Engineer: The target is a zinc/iron-chelating domain-containing protein from the PVC group.

Target sequence: MLKTDNKWYREGLHFECTGCGDCCAGPEEGYIWITKKEIEFLAKHLGLSVEEVKKKHLNRIGRKYSIKEDKKTKDCIFLTRKKDGCRGCAVYPVRPNQCRTWPFWSFNLHTPDQWNMAAARCPGINRGKFYSFEEIEQIKNQKQWWDDN

Starting minibinder: QINPYYSEEQRKKVRRIYRRLEKVAPKLTLREFAEKLIDLSQKELALFKYILIASGSEASEILLRLFNRMIHKNV

A model of the two together, with the target as the first chain:
Amino acid sequence: MLKTDNKWYREGLHFECTGCGDCCAGPEEGYIWITKKEIEFLAKHLGLSVEEVKKKHLNRIGRKYSIKEDKKTKDCIFLTRKKDGCRGCAVYPVRPNQCRTWPFWSFNLHTPDQWNMAAARCPGINRGKFYSFEEIEQIKNQKQWWDDN
Amino acid sequence: QINPYYSEEQRKKVRRIYRRLEKVAPKLTLREFAEKLIDLSQKELALFKYILIASGSEASEILLRLFNRMIHKNV
Repeated sequence: MLKTDNKWYREGLHFECTGCGDCCAGPEEGYIWITKKEIEFLAKHLGLSVEEVKKKHLNRIGRKYSIKEDKKTKDCIFLTRKKDGCRGCAVYPVRPNQCRTWPFWSFNLHTPDQWNMAAARCPGINRGKFYSFEEIEQIKNQKQWWDDN
Repeated sequence: QINPYYSEEQRKKVRRIYRRLEKVAPKLTLREFAEKLIDLSQKELALFKYILIASGSEASEILLRLFNRMIHKNV
């Protein structure tokens, strides 16, 4: 009944992407899950067909798709270095919901310690734009693990 | 939490997967783990995670780490 009223972040949090790129980087392999609709947005953005995007940029795992990684570094294939030395996503406007909702995932928000662990990896955490409790909850609830395609 | 939304078939299915993975937990790769779980529904995945947390065994801790990595890059 009252579990949301006792959230440690109810006063809100700050975040702003600084272009560090660590959320997209190796060295550990991982998954960036992408839904059918998000594949369509990616295809339009890249000027490719959906089938070409699947072949060139995605791995199929069961009935789902994940974005490919560089085999050596385990970086997301869309991680790129900008001219100013920052890193970023080459397809930023059409990032999958998983990437767009960072850092406001249930995992990162579970305890202050987990939030601090995320902050150690992401320098944009605790700076920049203010997000109210309500905004954080809305972003957190947008993320779905498995969207049916 | 665990509630009556889960059918007996869903409970049996998820527990069977847990028991099979528990046996081989120290040797599982992330890809092998993901392939066993990827076609579960969101509700079934939540049940699987609950079983891992409730078990508390050393094998369950290994599987929970894989689960978190399967869900998100860099978790």

The structures and binding effects all come from scoring modelled interfaces, so nothing here is measured.

What does I71T+K73P do to the binder?

Analyst: Computed binding goes down, so the starting design remains the running best. Binder K73 lies in the tail after helix 4, where it forms a salt bridge with target E69 and hydrogen bonds to the target backbone. Proline has no charge or backbone NH, and only rests against target W105. T71 also loses isoleucine's packing on target W146. Either loss could explain the drop.

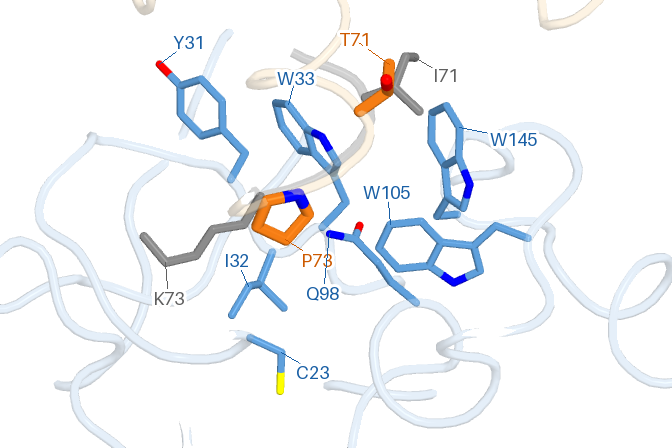
I71T+K73P near target Y31, W33 and W105, with old side chains gray, new ones orange and target residues blue. These views use one predicted model apiece and draw its polar contacts as dashes; the text counts only contacts that most of the models share.

Engineer: How about H72V+K73I?

Analyst: It ranks far lower, with no reliable pose. In the running best, binder H72 lies against target Q98 and W105 and hydrogen bonds to K143. Two branched hydrocarbons probably cannot replace the polar contacts of H72 and K73.

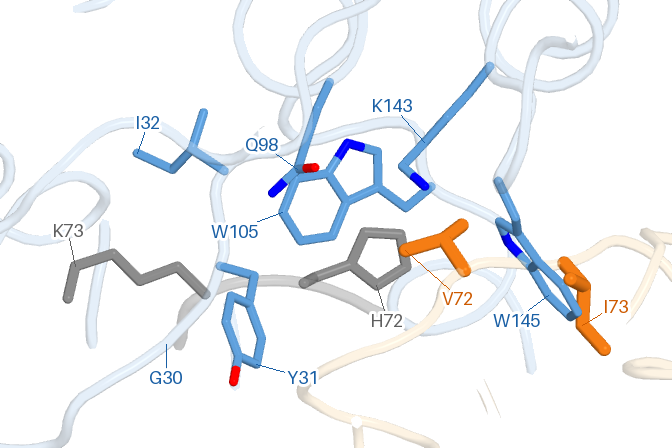
H72V+K73I overlaid on the earlier pose, near target Y31, Q98, W105 and K143.

Engineer: And S55G+N68R?

Analyst: This candidate is far inferior by the score, and its placement is uncertain. Binder S55 has no lasting target contact and N68 only grazes target F107, so contacts don't explain the result. Glycine might loosen helix 3, or the long, positive arginine might fit poorly on helix 4.

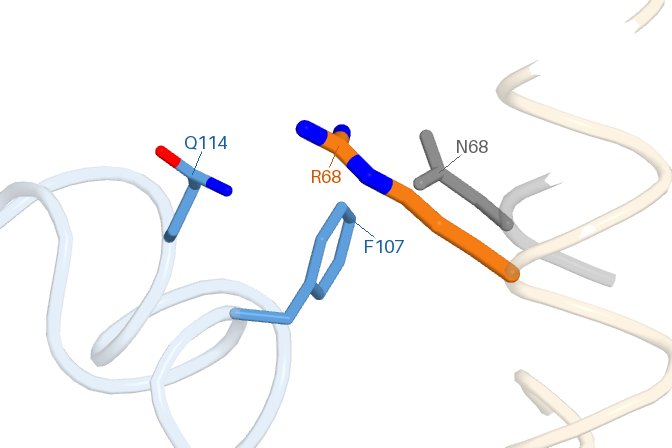
N68R overlaid on the earlier pose, beside target F107 and Q114.

Engineer: What happens with A46E+N68D?

Analyst: Computed binding goes up, making this the running best. On binder helix 3, A46 has no consistent contact, whereas glutamate reaches far enough to hydrogen bond with target S106 and lie against F107. The rest of the helix engages too: binder Q42 bonds to target S106, L45 meets target F107, and I53 meets target Q114. D68 merely brushes target M117, so E46 looks the likelier contributor, though the pair is not separated.

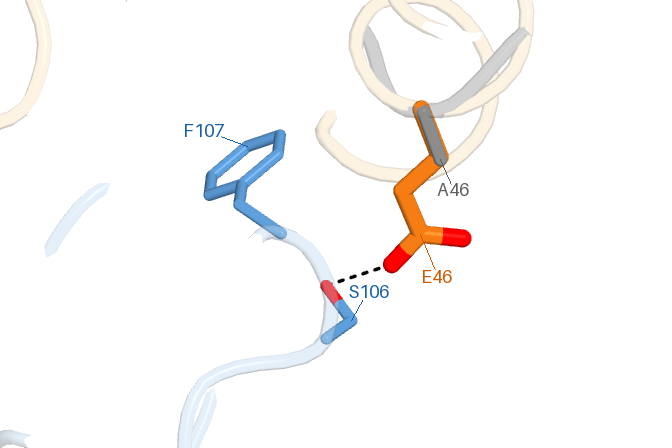
A46E beside target S106 and F107, with the old binder overlaid on the new pose.

Engineer: What does I2M+D39F do on that background?

Analyst: Computed binding is essentially unchanged, and the running best stays. Binder position 2 makes no regular contact as either residue. Loop residue D39 trades its salt bridge with target R63 for phenylalanine packing against the same arginine, so a charge may not be essential there.

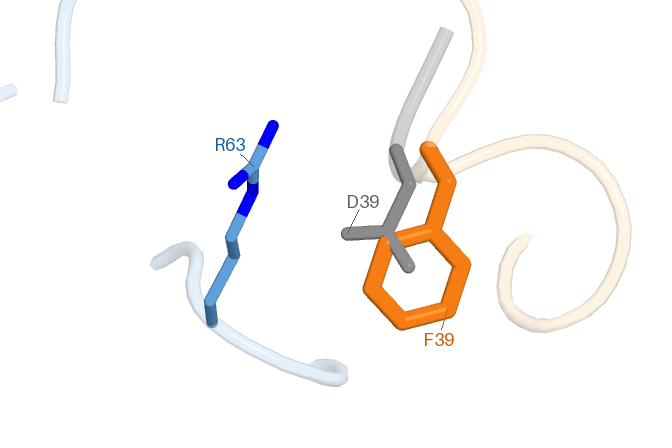
D39F beside target R63.

Engineer: What about N3Q+A34F?

Analyst: It ranks far lower and has no dependable pose. Binder N3 makes no stable contact, but A34 on helix 2 sits against target Y31. I infer that a methyl group fits this spot and a phenyl ring crowds it.

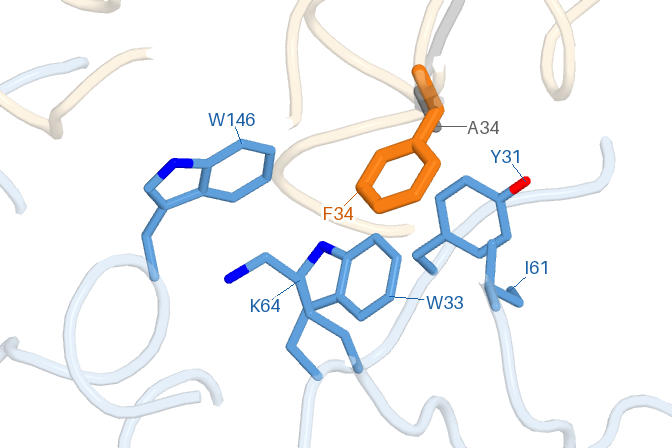
A34F among target Y31, W33, I61, K64 and W146.

Engineer: How does L37I+E46D fare?

Analyst: Computed binding goes down. Binder residue 37 only skims target W146 either way. Aspartate at 46 keeps the charge but is one carbon shorter, and it loses the hydrogen bond and close packing with target S106. Binder Q42 loses its bond to that serine too, suggesting that reach matters here.

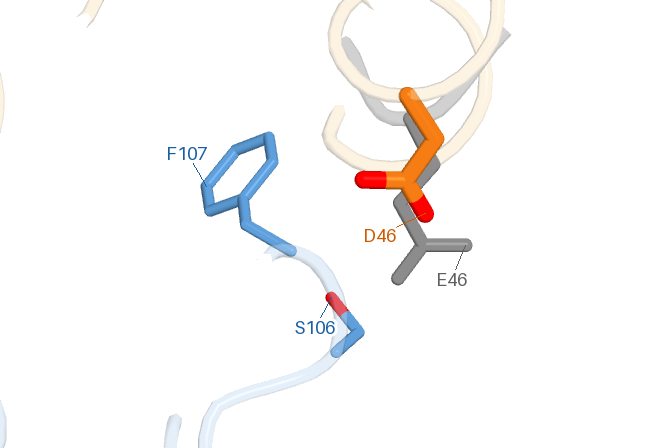
E46D beside target S106 and F107.

Engineer: And R31I+I53A?

Analyst: That pair is inferior by the score. On binder helix 2, R31 hydrogen bonds to the backbone of target R60. Isoleucine cannot, and leans on target I61 instead. On binder helix 3, alanine no longer reaches target Q114 as I53 does. Both losses may count.

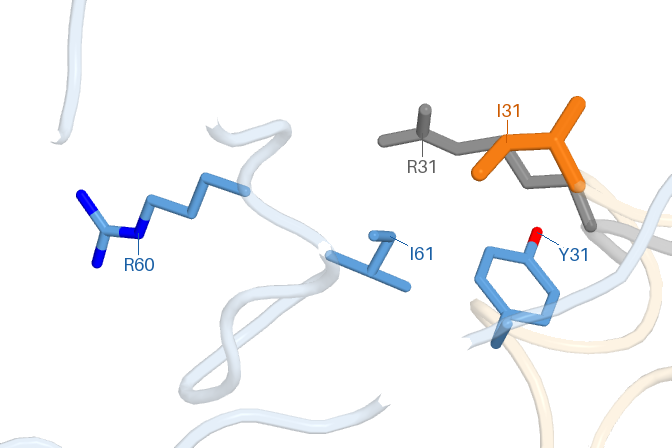
R31I near target Y31, R60 and I61.

Engineer: What comes of K49Q+I71F?

Analyst: It ranks higher and becomes the running best. Binder K49 scarcely meets target F107, while glutamine packs against it and hydrogen bonds to its backbone. On binder helix 4, I71 already contacts target W105, F107 and W145. Phenylalanine keeps those, along with the backbone bond to target Q98, and adds W33 and W146. A broad ring plausibly fills this aromatic pocket more fully, though Q49 may share the credit.

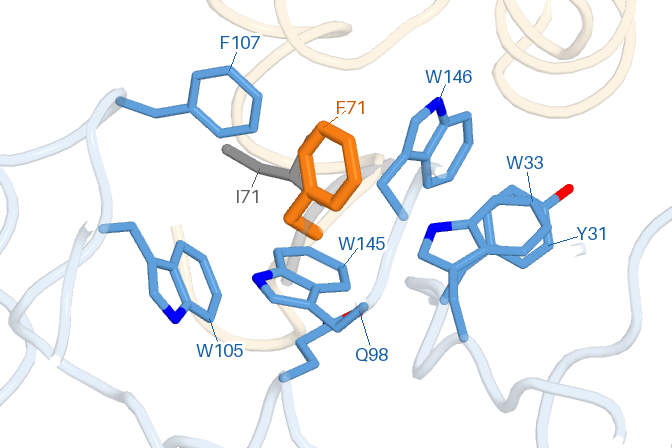
I71F among target W33, Q98, W105, F107, W145 and W146.

Engineer: How does L30E+R69E compare?

Analyst: Computed binding falls sharply, and no trustworthy pose emerges. Binder L30 rests on target E29 and Y31, while binder R69 forms a salt bridge with target E28. Both mutations put negative charge by an acidic target loop, so repulsion is a reasonable explanation.

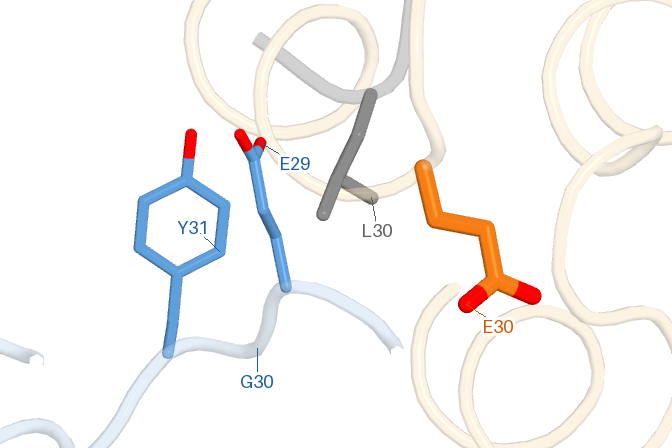
L30E near target E29, G30 and Y31.

Engineer: What about F71I+H72F?

Analyst: It ranks lower. Back as isoleucine, binder residue 71 keeps target F107 and W145 but loses W33, W105 and W146. F72 lies against the same target residues as the histidine now does: W102, W105 and R121. That points toward poorer pocket filling at 71, although losing histidine's polarity could also matter.

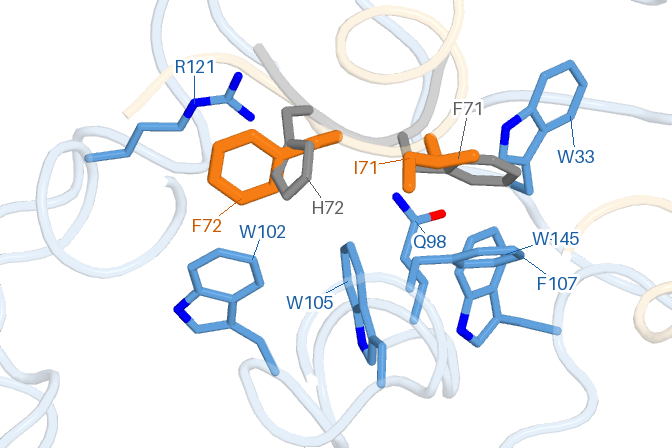
F71I+H72F among target W33, W102, W105, F107, R121 and W145.

Engineer: And E46D+R69Q?

Analyst: Computed binding goes down. This time binder D46 keeps the hydrogen bond to target S106, but again packs less closely, and binder Q42 and Q49 lose their bonds to target S106 and F107. Binder Q69 gives up the salt bridge with target E28, gaining bonds to the backbone of E29 and Y31. Both aspartate candidates fit the idea that glutamate's length helps seat helix 3.

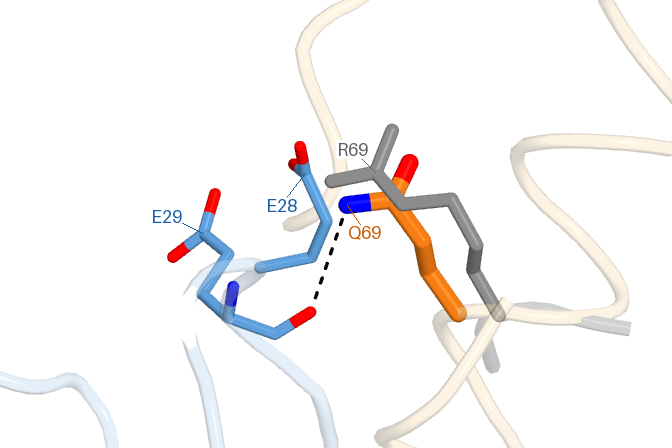
R69Q beside target E28 and E29.

Engineer: What does Q42G+F71I do?

Analyst: It is far inferior by the score. Binder G42 keeps a backbone bond to target D147 but has no side chain to reach S106, and binder E46 loses its bond to that serine as well. I71 again covers less of the aromatic pocket. The drop exceeds that of F71I+H72F, hinting that Q42 matters for its contact or for helix stability.

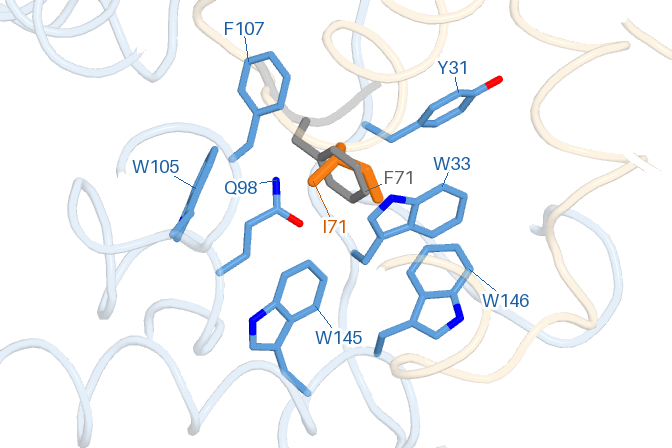
F71I among target W33, Q98, W105, F107, W145 and W146.

Engineer: How about Q42T+K73E?

Analyst: This candidate ranks far lower. The shorter binder T42 bonds to target D147 but misses S106. Binder K73 stretches along target C24, A25, I32 and C76 and pairs with E69, whereas glutamate contacts only target G30. Reversing the charge near an acidic partner is probably costly, on top of any loss at 42.

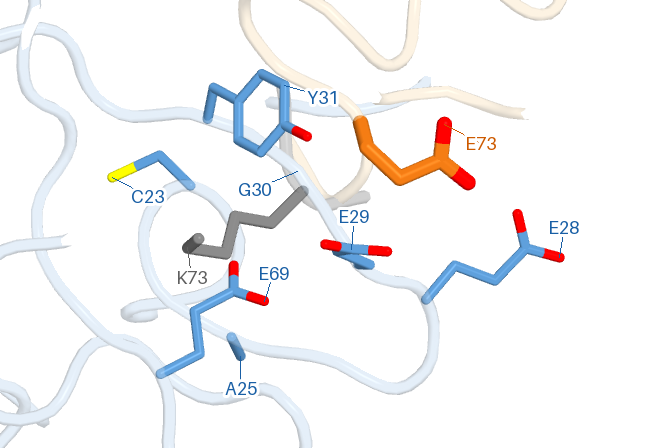
K73E near target A25, E28, E29, G30 and E69.

Engineer: And I53Y+K73F?

Analyst: Computed binding goes down. Binder Y53 keeps target Q114 and adds F107. Binder F73 leaves the lysine's site for target C23, W102 and R121, giving up the salt bridge. The pose shifts, and binder Q42 and Q49 lose their bonds to target S106 and F107. The new aromatic packing apparently does not compensate.

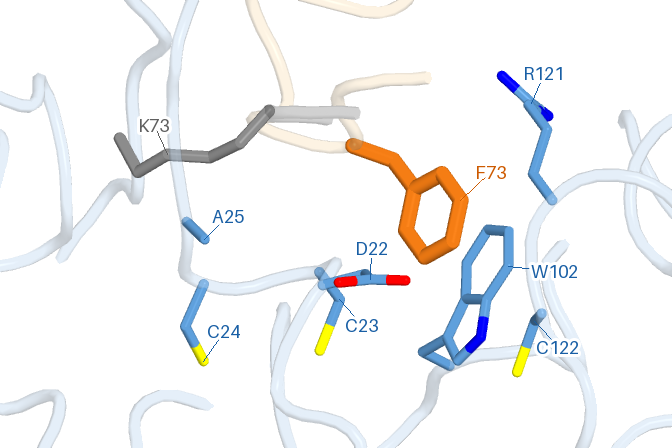
K73F near target C23, A25, W102 and R121.

Engineer: What happens with L30K+F71H?

Analyst: It is much inferior by the score. Binder K30 gains a salt bridge with target E28 but loses leucine's contact with Y31. Binder H71 still meets target W105 and W145, but not W33, F107 or W146. A smaller, polar ring seems ill suited to that pocket, and both positions may need hydrophobic surface.

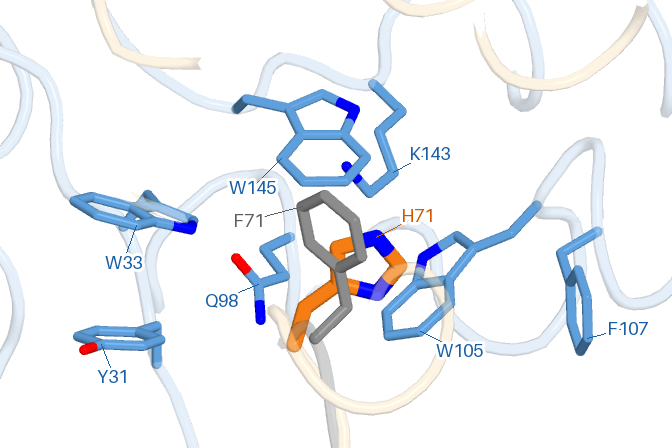
F71H among target W33, Q98, W105, F107 and W145.

Engineer: What about L45N+H72I?

Analyst: It ranks far lower, without a credible pose. Binder L45 packs against target F107 and W146, a greasy surface that suits asparagine poorly. Isoleucine at binder position 72 removes the flat ring lying against target W102, W105 and R121. Either could be responsible.

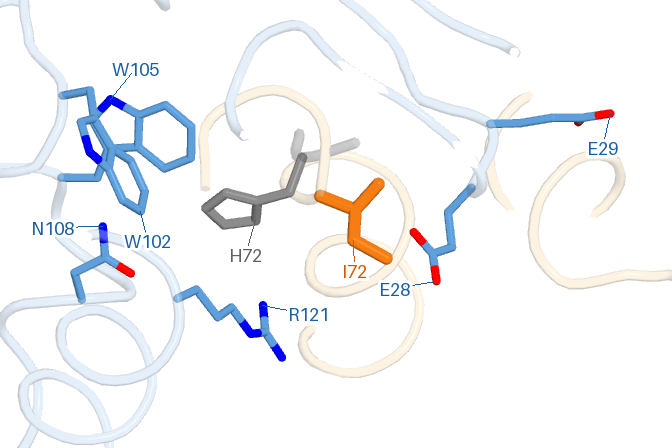
H72I near target W102, W105, N108 and R121.

Engineer: Which design is best overall?

Analyst: The one carrying A46E+N68D and K49Q+I71F. Its computed binding is far above the starting design's, and its interface is modelled with confidence.

Final sequence: QINPYYSEEQRKKVRRIYRRLEKVAPKLTLREFAEKLIDLSQKELELFQYILIASGSEASEILLRLFDRMFHKNV

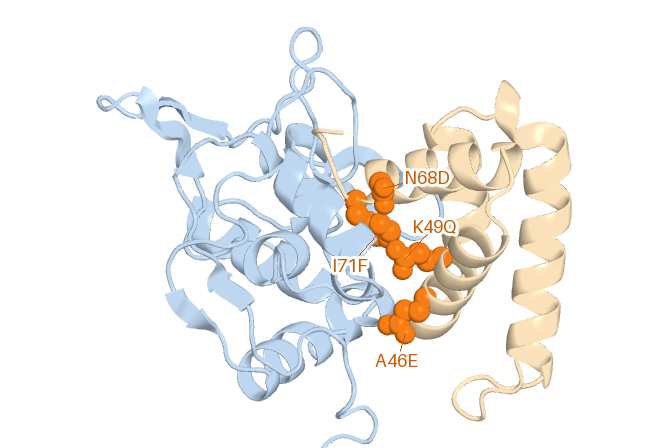
The final complex, with the target pale blue, the binder pale orange and side chains that differ from the start as orange spheres.

Engineer: What does this target want from a binder?

Analyst: Every candidate changes two residues, so single-position preferences are inferences. The predictions favor a large hydrophobic ring at binder position 71, among target W33, W105, F107, W145 and W146, with binder M70 and L45 covering the same aromatic surface. In the binder's tail, they favor histidine at 72 against target W102, W105 and R121, and lysine at 73 reaching target E69.

On binder helix 3, they favor long polar side chains, Q42, E46 and Q49, bonding to target S106 and the F107 backbone, with I53 against target Q114. On binder helix 2, they favor hydrophobic L30 and small A34 against target Y31, R31 bonding to the target R60 backbone, and I38 against target W33 and I61.

They disfavor shortening binder residues 42 or 46, adding bulk at 34, placing polar groups at 45 or 71, putting valine or isoleucine at 72, replacing K73, and bringing negative charge near target E28, E29 or E69.